User: How does a nanobody grip a site where acidic side chains sit among oily ones, mostly on loops? The target is a MIP18 family-like domain-containing protein from Chloroflexota.

Target: MEQVKTEDGLREALRAVIDPEIGMNVVELGLIRGIEIEPDRGHIIMIMTTPFCPYAPALLEQSRRTSQEYLGVPTTIEMGLEMWDPSMMEEGAADDWGLF

Starting nanobody: EVQLVESGGGLVQPGGSLRLSCAASGFTFSSGRMAWFRQAPGKEREGVSGIISVIGFAYYADSVKGRFTISSDNAKNTVYLQMNSLRPEDTAVYYCARREPTPGRRTGEEAWDYWGKGTLVTVSS

Model: It has to cover the hydrophobic groups without burying charges unpaired. All structures and outcomes here are computed, not measured. Numbering runs sequentially along each chain, without an antibody scheme. Each trial makes substitutions in the baseline, the best nanobody so far.

User: Is F57→Y/G104→H predicted to outperform the starting design?

Model: No, it underperforms. In CDR2, F57 lies against target P86, M89, A94 and W97, while G104 in CDR3 has no steady partner. A hydroxyl may suit that oily patch poorly, but the variant's placement is too uncertain to tell.

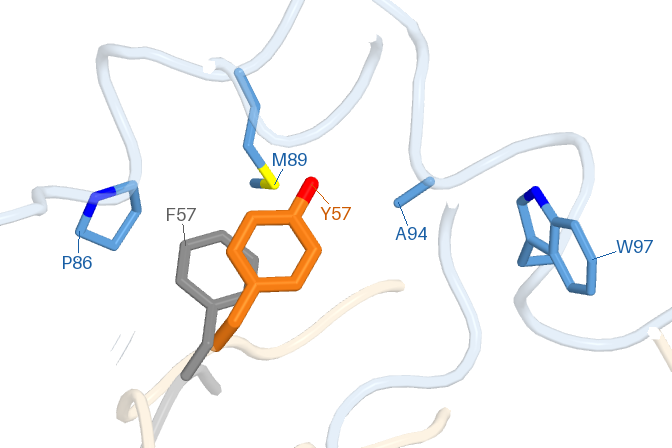
F57→Y near target P86, M89, A94 and W97, with the old side chain gray, the new orange and the target blue. Throughout, dashed lines are the polar contacts of just the one model drawn; only those that persist from model to model count as bonds in the text.

User: Is G32→R/R33→E likely to strengthen binding?

Model: No, probably neutral. In CDR1, G32 loses its backbone hydrogen bond to target E21, and R33 its contact with target W97. The nanobody shifts, and new contacts, including framework F37 against target F100, may compensate.

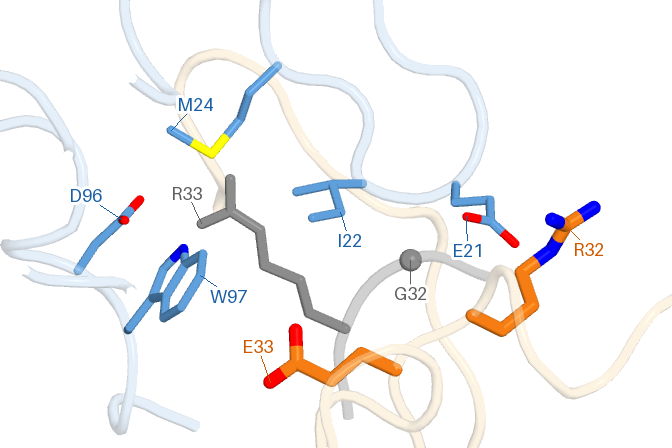
G32→R/R33→E near target E21, D96 and W97.

User: Is R33→Q/W112→V predicted to bind more strongly?

Model: No, it appears comparable. Q33 hydrogen-bonds to the target's W97 backbone, and both it and CDR3's V112 meet target L99. Lost CDR2 contacts with target I22 and P86 may offset that.

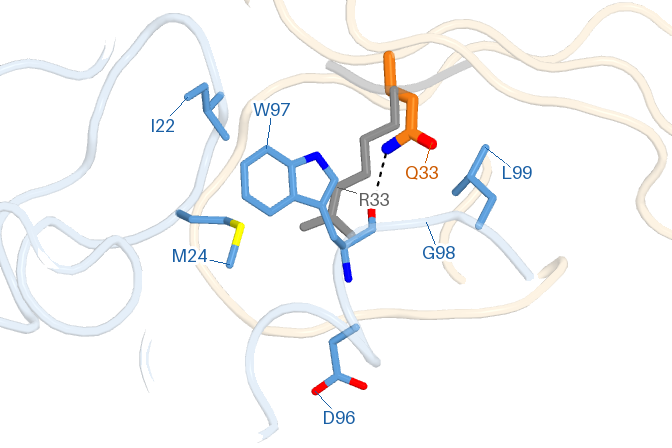
R33→Q near target W97 and L99.

User: Is R105→F/T107→Y expected to harm binding?

Model: Yes, the prediction is deleterious, with no reliable pose. In CDR3, T107 only grazes the target, but R105 forms salt bridges with target E28 and D96, which phenylalanine cannot replace.

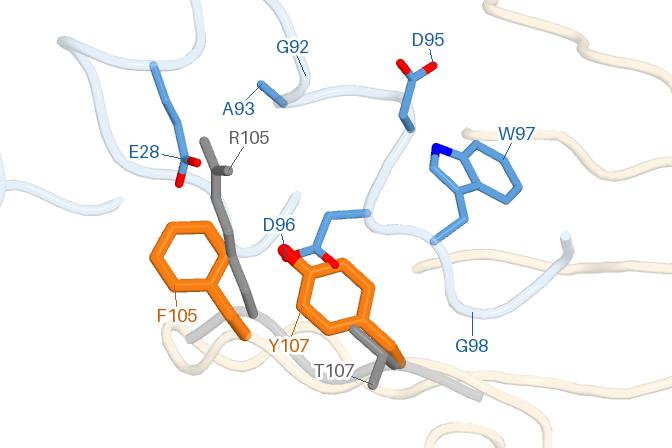
R105→F/T107→Y overlaid on the earlier pose, near target E28 and D96.

User: Can R33→K/I55→K/R105→Y out-bind the baseline?

Model: No, it is predicted to fall far short and has no dependable placement. It removes R105's charge and puts a charge where I55 meets target I22, T49 and W84. Either could be costly.

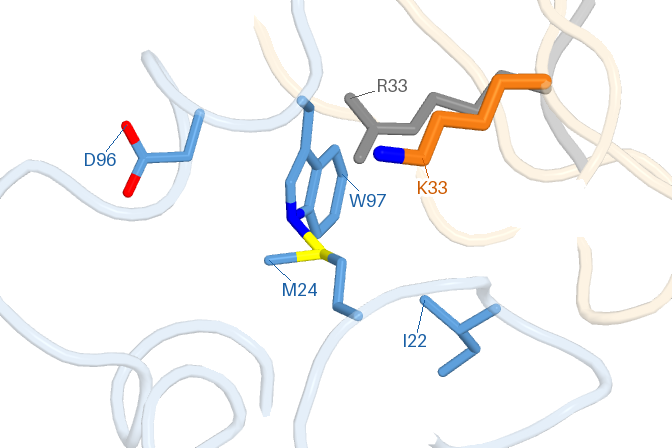
R33→K near target D96 and W97.

User: Estimate whether S30→R/T102→V improves, impairs or maintains binding.

Model: It likely improves it greatly, and becomes the baseline. S30 in CDR1 only brushed target E21, whereas R30 rests against it and forms a salt bridge. The pose shifts, moving R33 from target W97 to a salt bridge and backbone hydrogen bond with target D96. V102, like the threonine, just skims target G23. Charge pairing is a plausible explanation, though neither substitution is isolated.

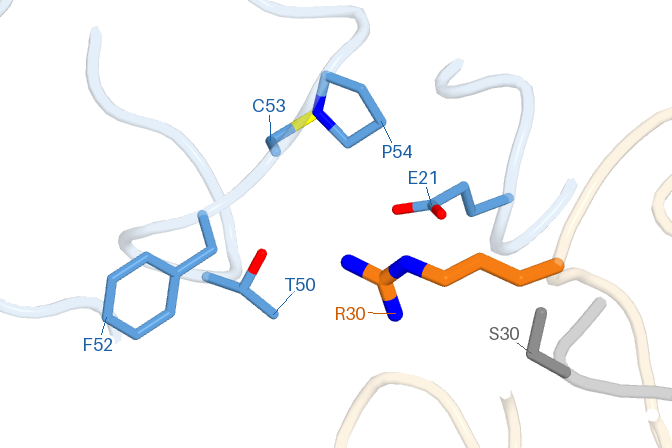
S30→R near target E21.

User: Does G32→N/R33→L outperform that baseline in the predictions?

Model: No, it underperforms badly. N32 loses the backbone bond to target E21, and L33 trades target D96 for contact with W97. The nanobody shifts, and R30 and S31 no longer lie against target E21. Both positions tolerated change earlier, so their importance may depend on the pose.

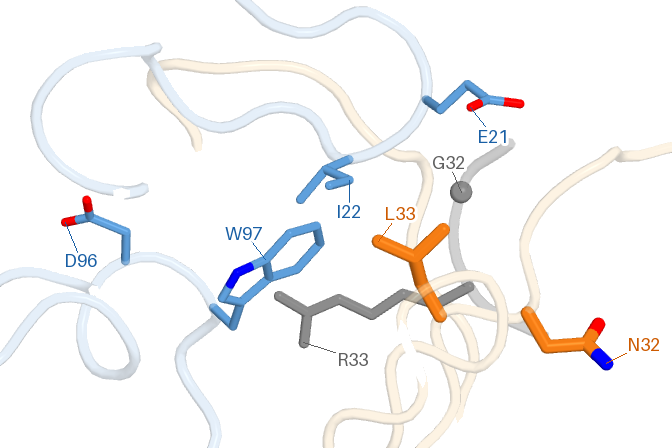
G32→N/R33→L near target E21, D96 and W97.

User: Is V102→G/W112→Y likely to strengthen binding?

Model: No, it probably weakens it. Both CDR3 positions remain at the interface's fringe. However, P101 and P103 lose target I22 and I18, and Y59 loses its hydrogen bond to the target's L99 backbone. Glycine may loosen the loop between those prolines.

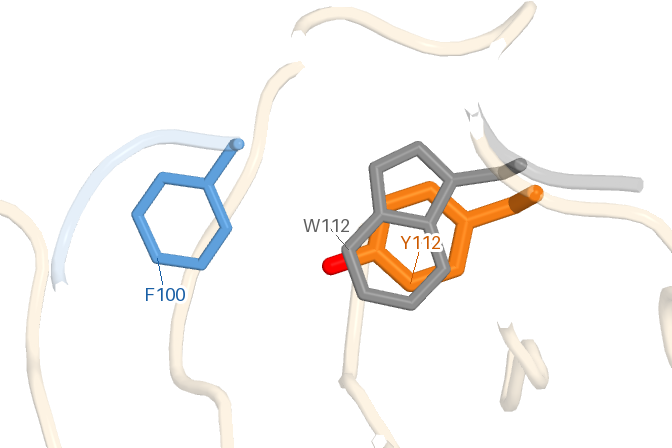
W112→Y near target F100.

User: Is S31→D/R33→V/V54→M predicted to bind more strongly?

Model: No, it appears far weaker, and its position is unresolved. S31 and CDR2's V54 both touch target E21, so aspartate could bring repulsion and methionine crowding. Valine also cannot keep R33's salt bridge to target D96.

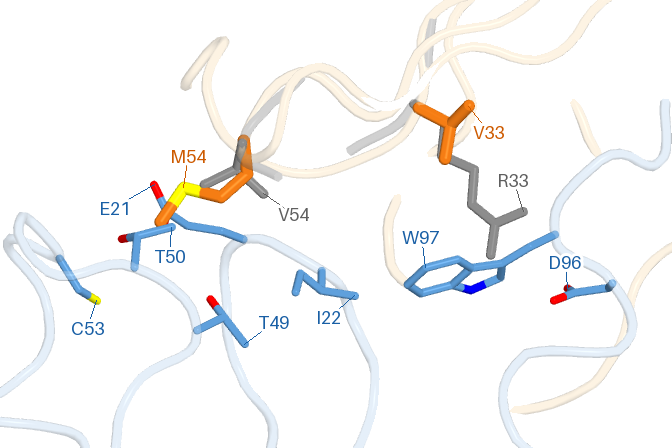
R33→V/V54→M overlaid on the earlier pose, near target E21, I22 and D96.

User: Is S31→R/F57→S expected to harm binding?

Model: Yes, it is predicted to be very deleterious, with no trustworthy pose. Arginine might seem suited to nearby target E21, but R30 already pairs with it. Serine also removes the ring covering target W97, so the cause is ambiguous.

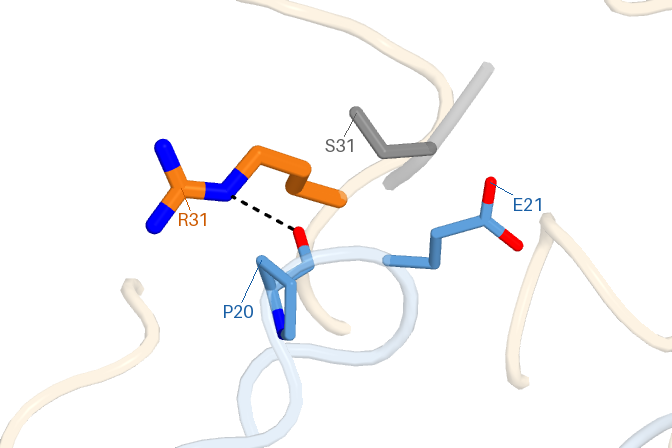
S31→R near target P20 and E21.

User: Can F29→L/R33→K out-bind the baseline?

Model: No, a tie is predicted. CDR1 position 29 has no steady target contact either way. K33 loses the salt bridge to target D96 but keeps the backbone hydrogen bond, suggesting this bridge is dispensable here.

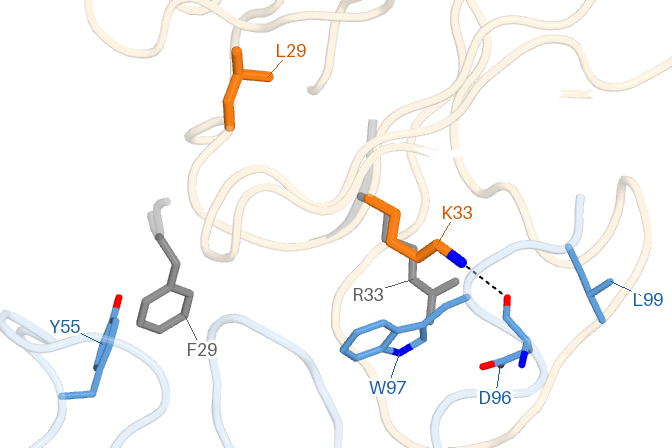
F29→L/R33→K near target Y55 and D96.

User: Estimate whether F29→L/P101→K improves, impairs or maintains binding.

Model: It likely impairs it severely, leaving the pose uncertain. F29→L was just tolerated, which points to P101→K. Proline fits against target P20, E21 and I22, and a long, charged lysine may spoil that fit or the loop's shape.

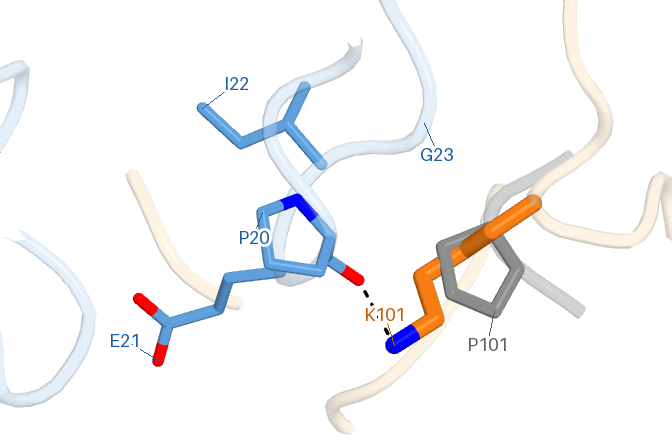
P101→K near target P20, E21 and I22.

User: Is R30→G/Y59→F predicted to outperform the baseline?

Model: No, it underperforms by a wide margin, with no convincing placement. Glycine gives up the salt bridge to target E21. In CDR2, Y59 touches target G98 and F100 and hydrogen-bonds to the target's L99 backbone, presumably through the hydroxyl that phenylalanine lacks. Either loss could matter.

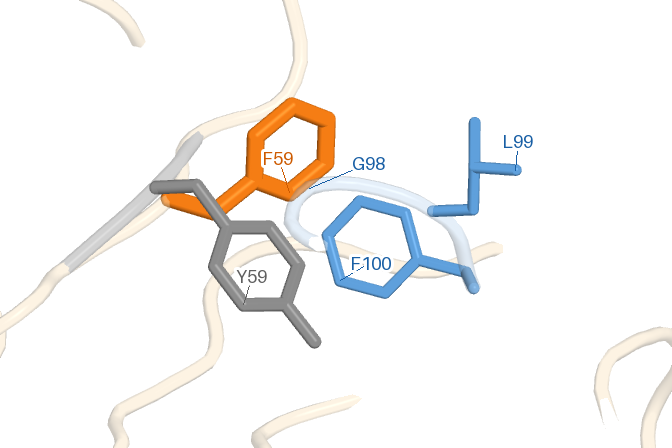
Y59→F overlaid on the earlier pose, near target G98, L99 and F100.

User: Is V54→A/Y59→W likely to strengthen binding?

Model: Yes, likely, and both substitutions carry forward. A54 keeps target E21 but releases I22. W59 still covers target G98 and F100, now hydrogen-bonding to the G98 backbone. A broader ring that retains a donor may suit this end of the target, although alanine could contribute too.

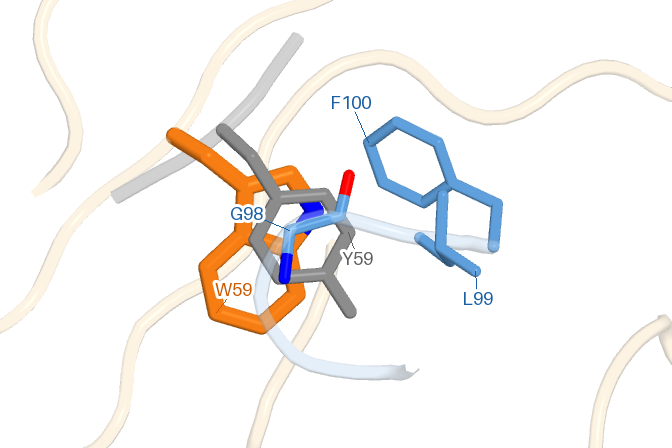
Y59→W near target G98, L99 and F100.

User: Is A35→I/P101→D predicted to bind more strongly?

Model: No, it appears much weaker and cannot be placed reliably. A35 in CDR1 is marginally in contact with target F100, so isoleucine might crowd it. Aspartate replaces the proline against target P20 and I22 with a charge near target E21.

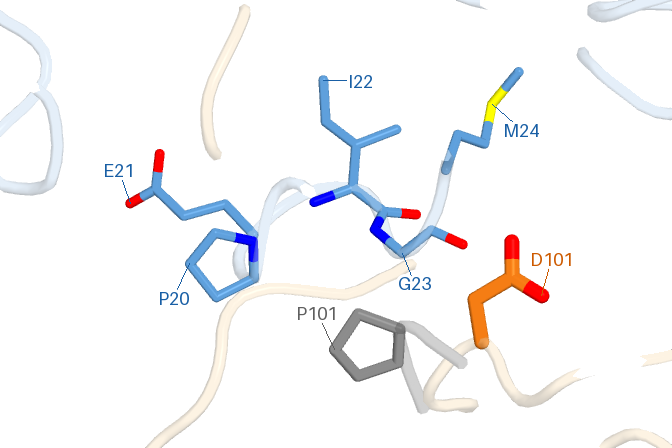
P101→D overlaid on the earlier pose, near target P20, E21 and I22.

User: Is T28→S/P103→L/R105→S expected to harm binding?

Model: Yes, the prediction is strongly deleterious, and the pose is doubtful. T28 in CDR1 hardly reaches target Y55, while P103 rests on target I18. R105 now bonds to the target's G92 backbone and pairs with D95, so losing its charge is again a suspect.

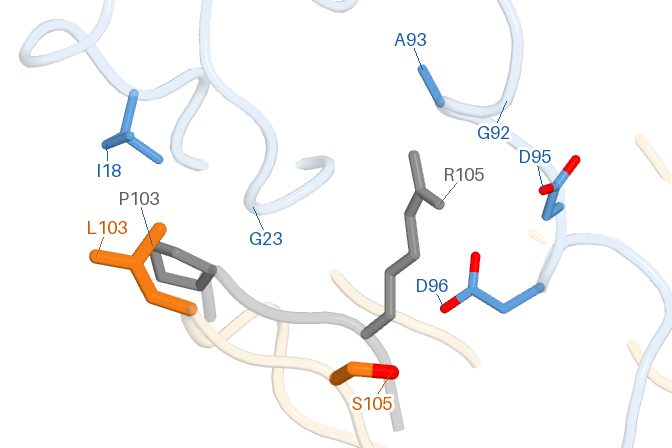
P103→L/R105→S overlaid on the earlier pose, near target I18, G92 and D95.

User: Can G104→D/R105→K/W112→Y out-bind the baseline?

Model: Yes, it is predicted to, and becomes the baseline. K105 stays positive, switching to a salt bridge with target E28 and a hydrogen bond to the target's A93 backbone. Y112 settles against target F100 and hydrogen-bonds to its backbone, while D104 only grazes target D96. T107 and G108 also engage target L99, though R33 and W59 lose their backbone bonds and P101 eases off target I22. W112→Y fared worse alongside V102→G, so its value may depend on the surrounding loop.

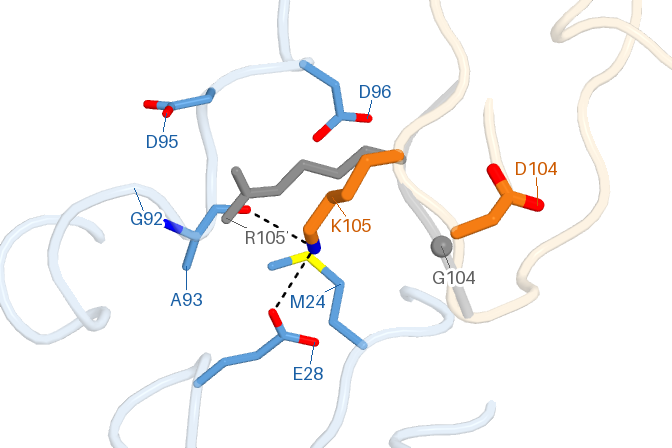
G104→D/R105→K near target E28, A93 and D96.

User: Estimate whether P101→F/K105→D/Y112→I improves, impairs or maintains binding.

Model: It likely impairs it sharply, with no credible pose. Aspartate reverses the charge facing target E28, and isoleucine removes the ring against target F100. P101 now only skirts the target, but may still shape CDR3.

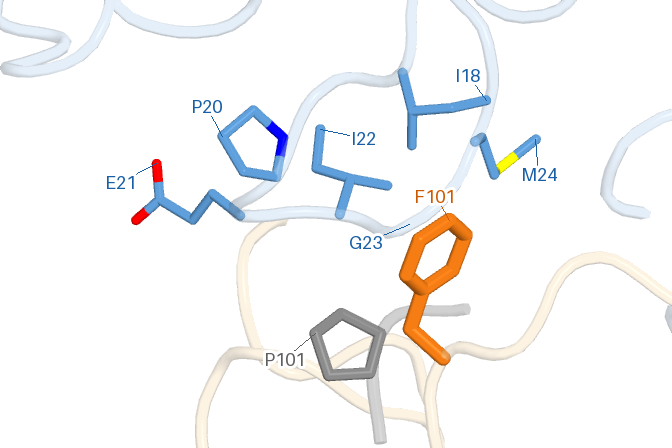
P101→F near target P20, E21 and I22.

User: Does S31→H/R33→K/I55→W outperform the baseline in the predictions?

Model: No, it falls far behind, and its placement is unclear. Larger rings could crowd S31's spot beside target E21 or I55's against target W84 and W97. R33→K was tolerated earlier, though in a different baseline.

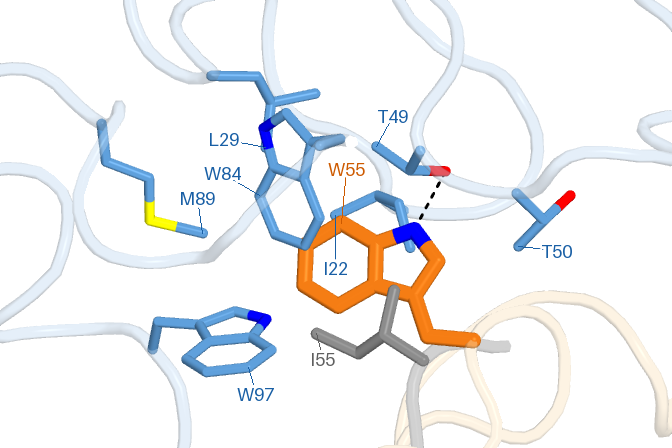
I55→W near target W84 and W97.

User: Which design comes out best, and what does this target want?

Model: The best carries S30→R/V54→A/Y59→W/T102→V/G104→D/R105→K/W112→Y. It is predicted to bind far better than the start, with a confidently modelled interface.

Final nanobody: EVQLVESGGGLVQPGGSLRLSCAASGFTFRSGRMAWFRQAPGKEREGVSGIISAIGFAWYADSVKGRFTISSDNAKNTVYLQMNSLRPEDTAVYYCARREPVPDKRTGEEAYDYWGKGTLVTVSS

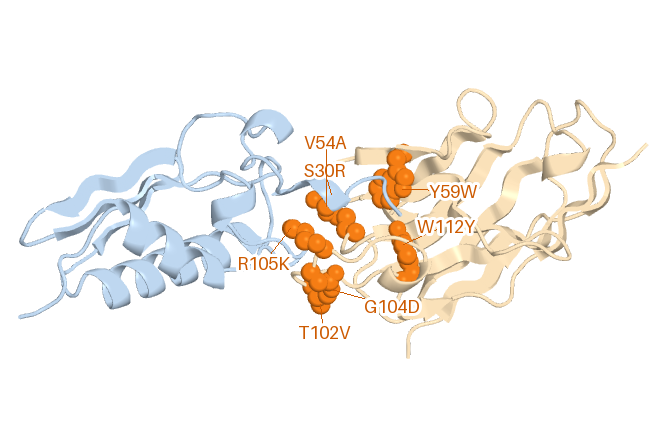
The final complex, with the target pale blue, the nanobody pale orange and the changed side chains as orange spheres.

The predictions favor positive charges facing the target's acids: nanobody R30 at E21, R33 and R99 at D96, and K105 at E28. Position 33 is more forgiving than 105, where every variant without a positive charge fared worse.

They also favor hydrophobic cover, with nanobody I52, I55 and F57 on target W97, and F37, W59 and Y112 on target F100. Rings that can donate a hydrogen bond appear to suit positions 59 and 112. Small residues at 31, 32 and 54 sit close to target E21, with G32 bonding backbone to backbone, as G108 does with target L99.

Avoid replacing the prolines at 101 and 103, enlarging 31, putting charge or bulk at 55, or making 57 more polar. These substitutions all came in combinations, so each warning is an inference from the predictions.